# Mutating a minibinder against a cupin domain-containing protein

The target is a cupin domain-containing protein from Actinomycetes.

Target sequence: MGDAGDAGAASGVAVVMRKNDRPVFRDPETGFERHMVSAAPGAGGAEMIVHYLAAQVSTGLLPAYPPGTEKQLVVLEGTLTVAIGGISETLNTGDSLFFQADADHGFANRTNAPCEYIMIISRRT

Starting binder sequence: MVKIIDYPFIYEAPDKKEYNASVRLVVNEKTAEVLDPEIKVPEELVPETYRLISDYMRIIAARELRK

Predicted structure:
Amino acid sequence: MGDAGDAGAASGVAVVMRKNDRPVFRDPETGFERHMVSAAPGAGGAEMIVHYLAAQVSTGLLPAYPPGTEKQLVVLEGTLTVAIGGISETLNTGDSLFFQADADHGFANRTNAPCEYIMIISRRT
Amino acid sequence: MVKIIDYPFIYEAPDKKEYNASVRLVVNEKTAEVLDPEIKVPEELVPETYRLISDYMRIIAARELRK
């Protein structure tokens, strides 16, 4: 019972999310968008979400999450300011960041150009 | 002390169908903690919309408390 039928599909559990099939959230007040990129929700304990943050828009400061929530991001276009526990970092296109989300944190685009970043949200056990 | 927030959003499903949705948040006014959120979409869409918006609920709560 060979794996011929499984070589690229079944036993490897490859799941594709096509760009045009992404579920999308839009906040009509600010134009902020979240596009669900994760093809298998919760796989490996992580979610992957593309964010679009319009010029001069801020999320505001999110209260700390329960311990164990981790966030990673990379800026795909534009510039992103990230505030974490009273410290601020400015990330340019191509810069990445990892942090424990157990401190107050927030995201802002303080420029006149759109910002696109992808975030991975995960939990440690 | 809690505050009730009704917040509109647009959900775009994979087939590009758009839903004018909303979420009702029960929010602790001092901590911005979201208690007992309720998403107003057809019931079959609640799991996916919740997954997509759950972290943003905390952002909505914090922002709306400042208004």
């Amino acid at each position: 019972m060979g794996d011929a039928g499984d070589a690229g599909a079944a036993s490897g559990v490859a799941v594709v999310m096509r760009k045009n099939d992404r579920p999308v959230f839009r906040d009509p007040e600010t134009g902020f968008e979240r596009h669900m990129v994760s093809a298998a929700p919760g796989a490996g304990g992580a979610e992957m979400i593309v964010h679009y943050l319009a010029a001069q828009v801020s999320t505001g400061l999110l209260p700390a999450y329960p311990p164990g929530t981790e966030k990673q991001l990379v800026v795909l276009e534009g510039t992103l300011t990230v505030a974490i526990g009273g410290i601020s970092e400015t990330l340019n296109t191509g810069d990445s960041l990892f942090f424990q989300a157990d401190a107050d944190h927030g995201f802002a685009n303080r420029t006149n150009a759109p910002c696109e970043y992808i975030m991975i949200i995960s939990r440690r056990t | 002390m809690v505050k009730i927030i009704d917040y509109p959003f647009i959900y775009e499903a994979p087939d590009k169908k758009e839903y004018n949705a909303s979420v009702r948040l029960v929010v602790n006014e001092k901590t911005a903690e979201v208690l007992d959120p309720e998403i107003k979409v057809p019931e079959e869409l609640v799991p996916e919309t919740y997954r997509l918006i759950s972290d943003y609920m905390r952002i909505i709560a914090a922002r709306e408390l400042r208004k």

All structures and binding effects here, however plausible, are computed predictions and have not been measured.

## The binder's helix and strands

Q: In trial 1, should the binder mutations A62V and R66M be avoided?

A: Not necessarily; together they are predicted to be neutral. In the binder's helix, Ala62 and Arg66 only graze the target's Gly60–Leu61 loop. Val62 reaches the target's Pro63 and Met66 makes no lasting contact, suggesting that both positions are peripheral. The starting design remains the running best.

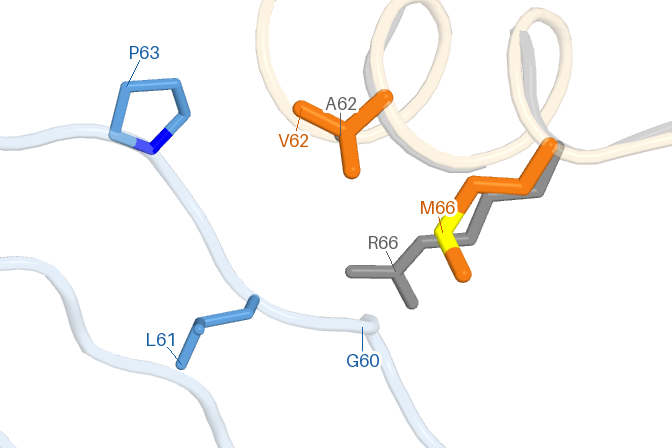
A62V and R66M near the target's Gly60, Leu61 and Pro63, with old side chains in gray, new ones in orange and target residues in blue. Each close-up shows one of several predicted models, with close polar atoms joined by dashes; only those that persist from model to model count as bonds in the text.

Q: In trial 2, is the R51I variant predicted to bind more tightly than the running best?

A: No, about as tightly, so it is not kept. The helix residue Arg51 lies against the target's Met36 and Pro41 and forms a salt bridge with its Glu47. Isoleucine touches all three without a charge, so the salt bridge seems dispensable.

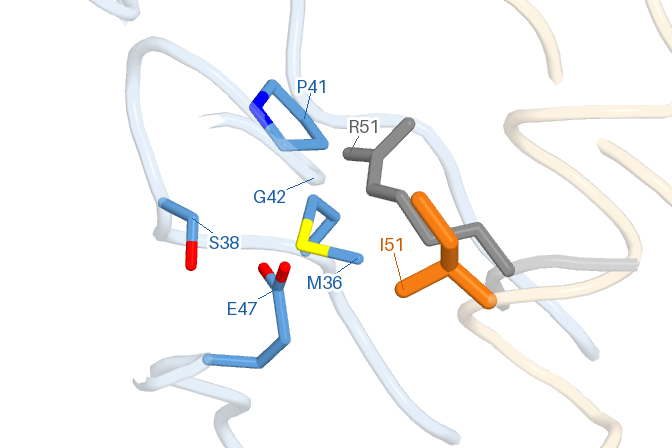
R51I beside the target's Met36, Pro41 and Glu47.

Q: True or false: with Y7L and K16R in trial 3, predicted binding falls below that of the running best.

A: True, and far below; the pair is discarded. Tyr7, in the binder's first strand, hydrogen-bonds to the target's Asp27 and Glu29, while Lys16, in the second, bonds to the backbone of the target's Asn20. The variant cannot be placed reliably on the target. Leucine's inability to make tyrosine's hydrogen bonds may matter, but neither mutation is tested alone.

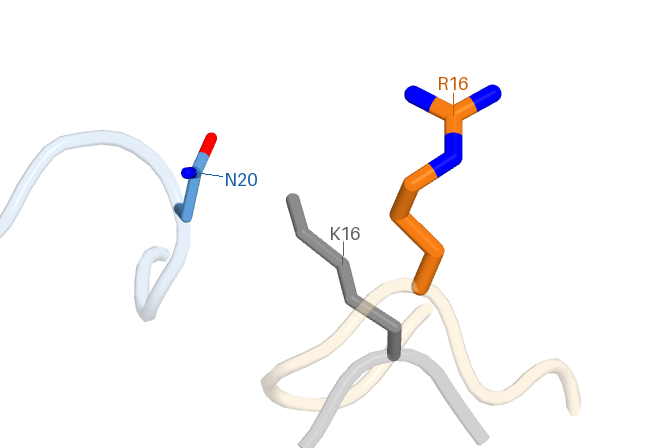
K16R beside the target's Asn20.

Q: In trial 4, should R58I be avoided?

A: Not necessarily; predicted binding holds steady, and the running best stands. From the helix, Arg58 hydrogen-bonds to the backbone of the target's Pro63 and Ala64 and leans on its Tyr65. Isoleucine merely rests against Pro63, which appears to be an adequate substitute.

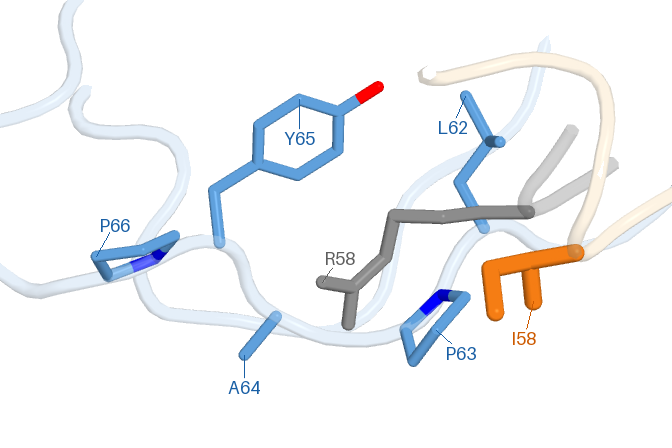
R58I near the target's Pro63, Ala64 and Tyr65.

Q: In trial 5, is the variant with R51Y and L52I expected to bind more tightly than the running best?

A: No, about equally, and it is set aside. Tyr51 gives up arginine's salt bridge but touches the target's Met36, Pro41, Gly42 and Glu47. Next along the helix, Leu52 covers the target's Pro23, Val24, Phe25 and Met36. Ile52 retains Phe25 and Met36 and lies against Arg34, probably preserving enough hydrophobic contact.

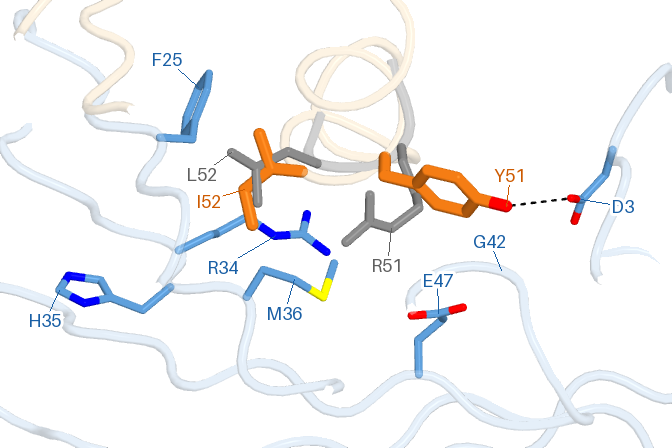
R51Y and L52I among the target's Phe25, Arg34, Met36, Gly42 and Glu47.

## Around the target's Phe25 and Asp27

Q: True or false: with Y56M and R63A in trial 6, the binder is predicted to bind less well than the running best.

A: True, far less well, and neither is kept. In the helix, Tyr56 sits against the target's Phe25 and Phe32 and hydrogen-bonds to its Asp27, which also forms a salt bridge with the binder's Arg63. No dependable binding arrangement emerges for the variant. Removing both partners of Asp27 could explain this, though the blame cannot be divided.

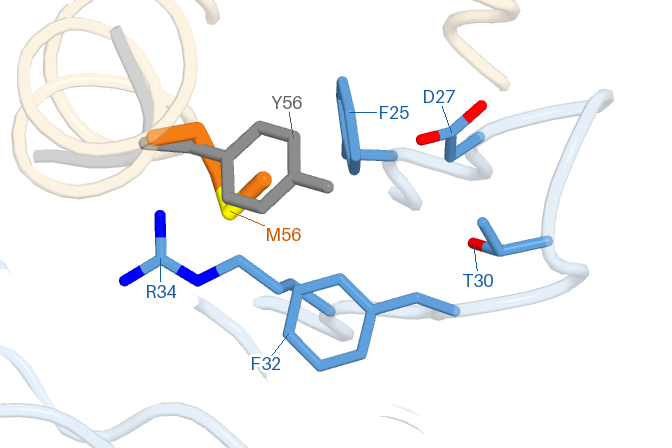
Y56M near the target's Phe25, Asp27 and Phe32.

Q: In trial 7, should F9M be avoided?

A: Yes, predicted binding drops sharply. Phe9, in the first strand, rests on the target's Phe25. Methionine touches Phe25, Arg26 and Asp27, but the binder's Tyr56 loses Phe25 and its Leu52 loses the target's Val24. Despite new contacts elsewhere, a flexible chain seems a poor replacement for a ring that helps organize this hydrophobic cluster.

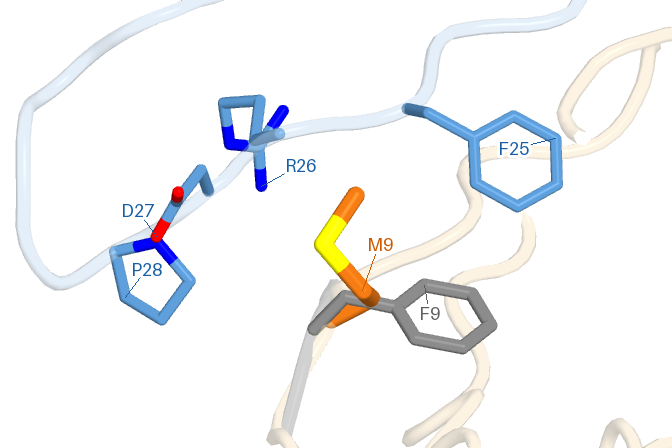
F9M beside the target's Phe25, Arg26 and Asp27.

Q: In trial 8, is the Y56R variant predicted to bind more tightly than the running best?

A: No, less tightly, so tyrosine stays. Arginine still touches the target's Phe32 but loses its Phe25 and Asp27. A positive charge might seem suited to Asp27, yet no salt bridge forms between them. The site apparently prefers a ring tipped with a hydroxyl.

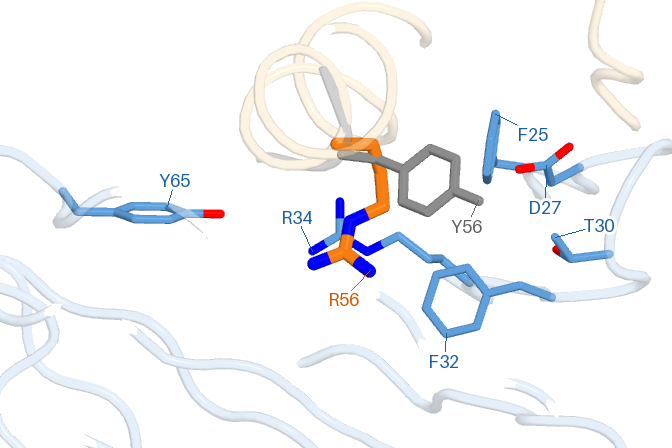
Y56R near the target's Phe25, Asp27 and Phe32.

## The binder's hairpin turn and helix

Q: True or false: with D15N in trial 9, predicted binding is weaker than that of the running best.

A: False; it is stronger, and this variant becomes the running best. Asp15, in the turn between the binder's strands, has no persistent target contact. Asn15 makes a backbone-to-backbone hydrogen bond with the target's Asn20 and another backbone-mediated bond with its Asp21. Removing a negative charge near Asp21 may let the turn settle closer.

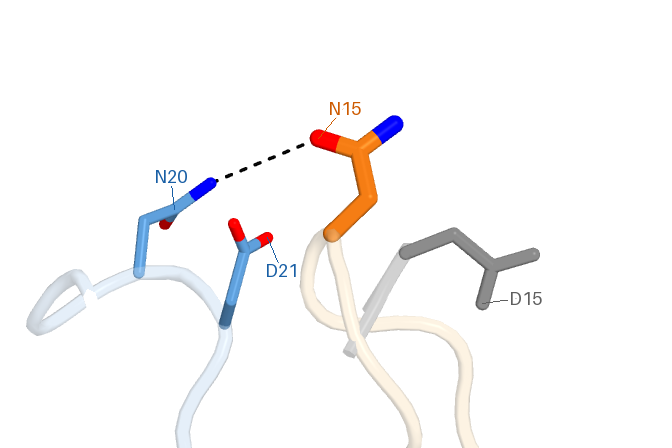
D15N beside the target's Asn20 and Asp21.

Q: In trial 10, with Asn15 in place, should Y56R be avoided?

A: Yes, predicted binding drops again. This time arginine touches the target's Phe32 and Thr59 and bonds to the Thr59 backbone. That evidently does not repay the loss of Phe25 and Asp27, and the binder's Arg58 also loses contacts with the target's Pro63 and Tyr65.

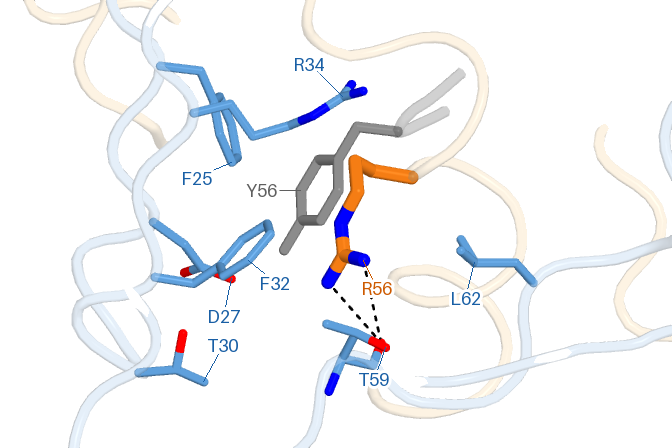
Y56R near the target's Phe25, Asp27, Phe32 and Thr59.

Q: In trial 11, is the K67R variant expected to bind more tightly than the running best?

A: No, less tightly, and it is dropped. Lys67, the binder's last residue, forms a salt bridge with the target's Glu29. Arginine carries the same charge but only brushes Glu29, so side-chain shape seems to matter too.

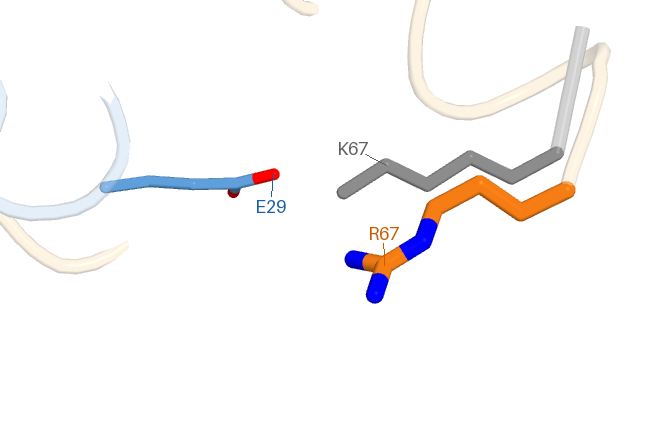
K67R beside the target's Glu29.

Q: True or false: with L52D in trial 12, the binder is predicted to bind less well than the running best.

A: True, by a wide margin, so leucine stays. Aspartate keeps the backbone-mediated hydrogen bond to the target's Arg34 and contact with its Met36, but loses Pro23, Val24 and Phe25. A short, charged side chain is probably costly on this nonpolar patch, where isoleucine was tolerated alongside R51Y.

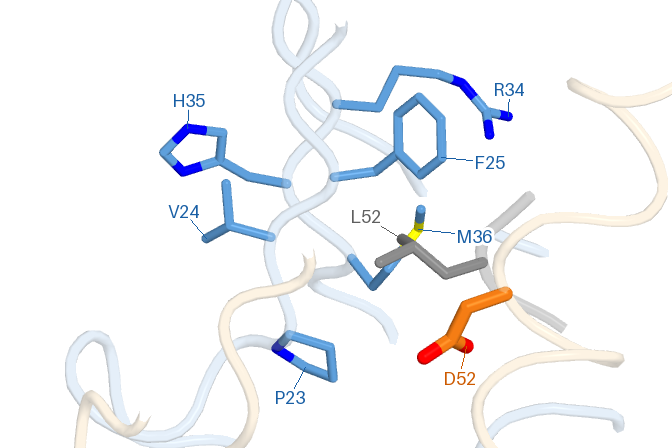
L52D among the target's Pro23, Val24, Phe25, Arg34 and Met36.

Q: In trial 13, should A13G be avoided?

A: No, it boosts predicted binding and joins D15N in the running best. Ala13, in the first strand just before the turn, makes no stable target contact, and glycine only skims the target's Asn20, Asp21 and Arg22. The binder's Lys16 gains a backbone-to-backbone hydrogen bond with Asn20, although its Tyr7 loses the bond to the target's Glu29. Glycine's flexibility may help the turn fit.

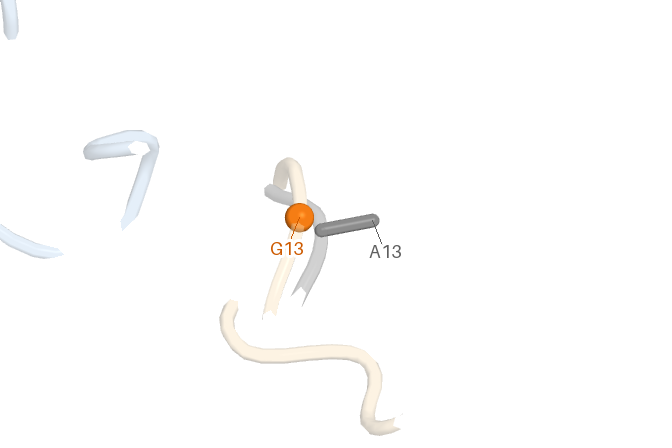
A13G, with no target residue close enough to be drawn.

## Around the target's Arg34, Thr59 and Tyr65

Q: In trial 14, is the D55Q variant predicted to bind more tightly than the running best?

A: No, less tightly, and it is not adopted. In the running best, the helix residue Asp55 forms a salt bridge with the target's Arg34 and hydrogen-bonds to its Tyr65. Neutral glutamine preserves the Tyr65 bond but not the salt bridge, the likely source of the loss.

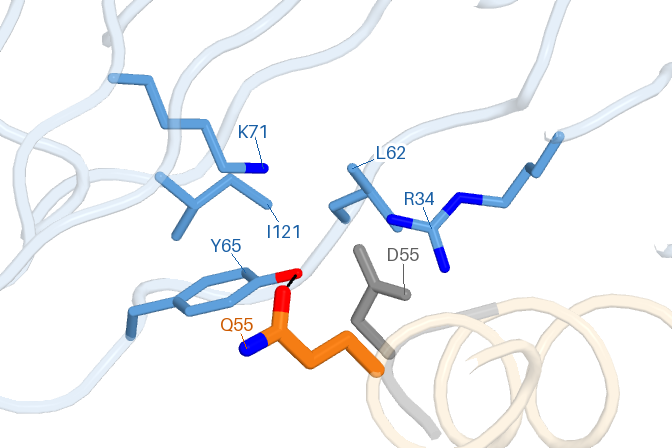
D55Q near the target's Arg34 and Tyr65.

Q: True or false: with Y11F and I59E in trial 15, predicted binding falls below that of the running best.

A: False; it improves, and both enter the running best. In the first strand, Phe11 touches the target's Pro23 just as tyrosine did. In the helix, Ile59 spans the target's loop from Thr59 to Leu62, whereas Glu59 touches only Thr59 and Gly60. The binder's Asp55 and Tyr56 gain contacts with that loop. These shifts do not clearly explain the gain, and neither mutation can be credited alone.

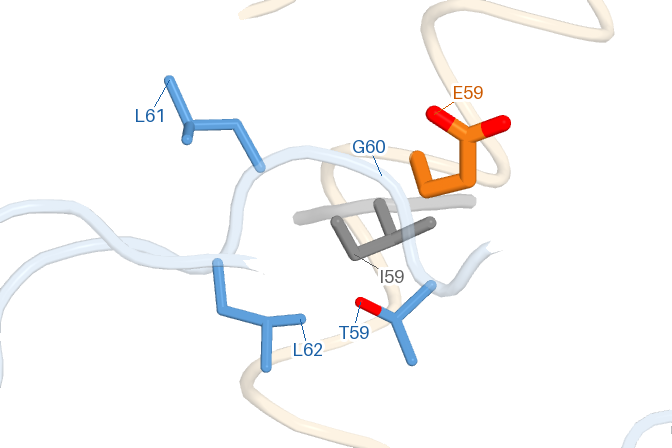
I59E beside the target's Thr59, Gly60, Leu61 and Leu62.

Q: In trial 16, should Y56N be avoided?

A: Yes, predicted binding falls steeply, so it is rejected. Tyr56 contacts the target's Phe25, Asp27, Phe32 and Thr59; asparagine loses them all and touches only its Arg34. It can form hydrogen bonds, but is presumably too short to fill tyrosine's place.

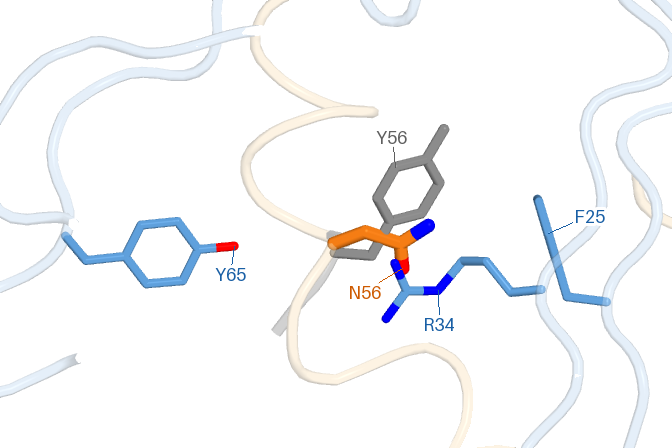
Y56N near the target's Phe25, Arg34 and Tyr65, with the old binder laid onto the new pose.

## What the target wants from a binder

The best design overall comes from trial 15 and carries Y11F, A13G, D15N and I59E. Its interface is modelled with confidence, and it is predicted to bind far better than the starting design.

Final binder sequence: MVKIIDYPFIFEGPNKKEYNASVRLVVNEKTAEVLDPEIKVPEELVPETYRLISDYMREIAARELRK

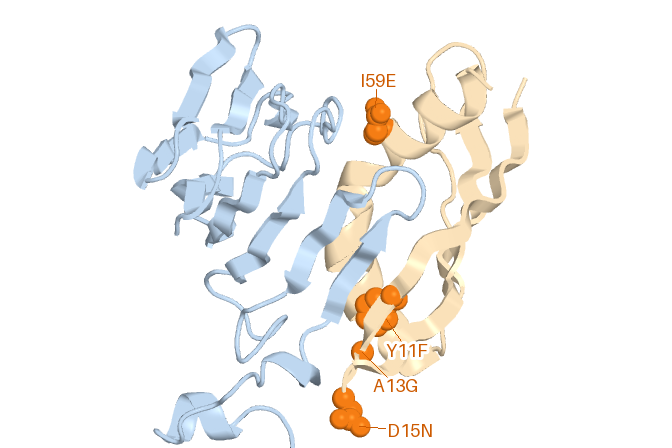
The whole final complex, with the target in pale blue, the binder in pale orange and side chains that differ from the start as orange spheres.

The predictions favor a hydrophobic cluster around the target's Phe25, built from an aromatic ring at binder position 9, a branched nonpolar side chain at 52 and tyrosine at 56, whose hydroxyl reaches the target's Asp27. Beside it, the binder's Ile10 and Glu12 pair backbone to backbone with the target's Arg26 and Val24, though neither was varied. Glycine at 13 and asparagine at 15 appear to extend backbone bonding to the target's Asn20.

Among the charges, the predictions favor binder Asp55 facing the target's Arg34 and binder Lys67 facing its Glu29. Binder positions 51, 58, 62 and 66 look tolerant, while Phe11 and Glu59 are supported only as a pair.

They disfavor methionine at binder position 9, aspartate at 52, glutamine at 55, arginine or asparagine at 56 and arginine at 67, as well as the combinations Y7L with K16R and Y56M with R63A.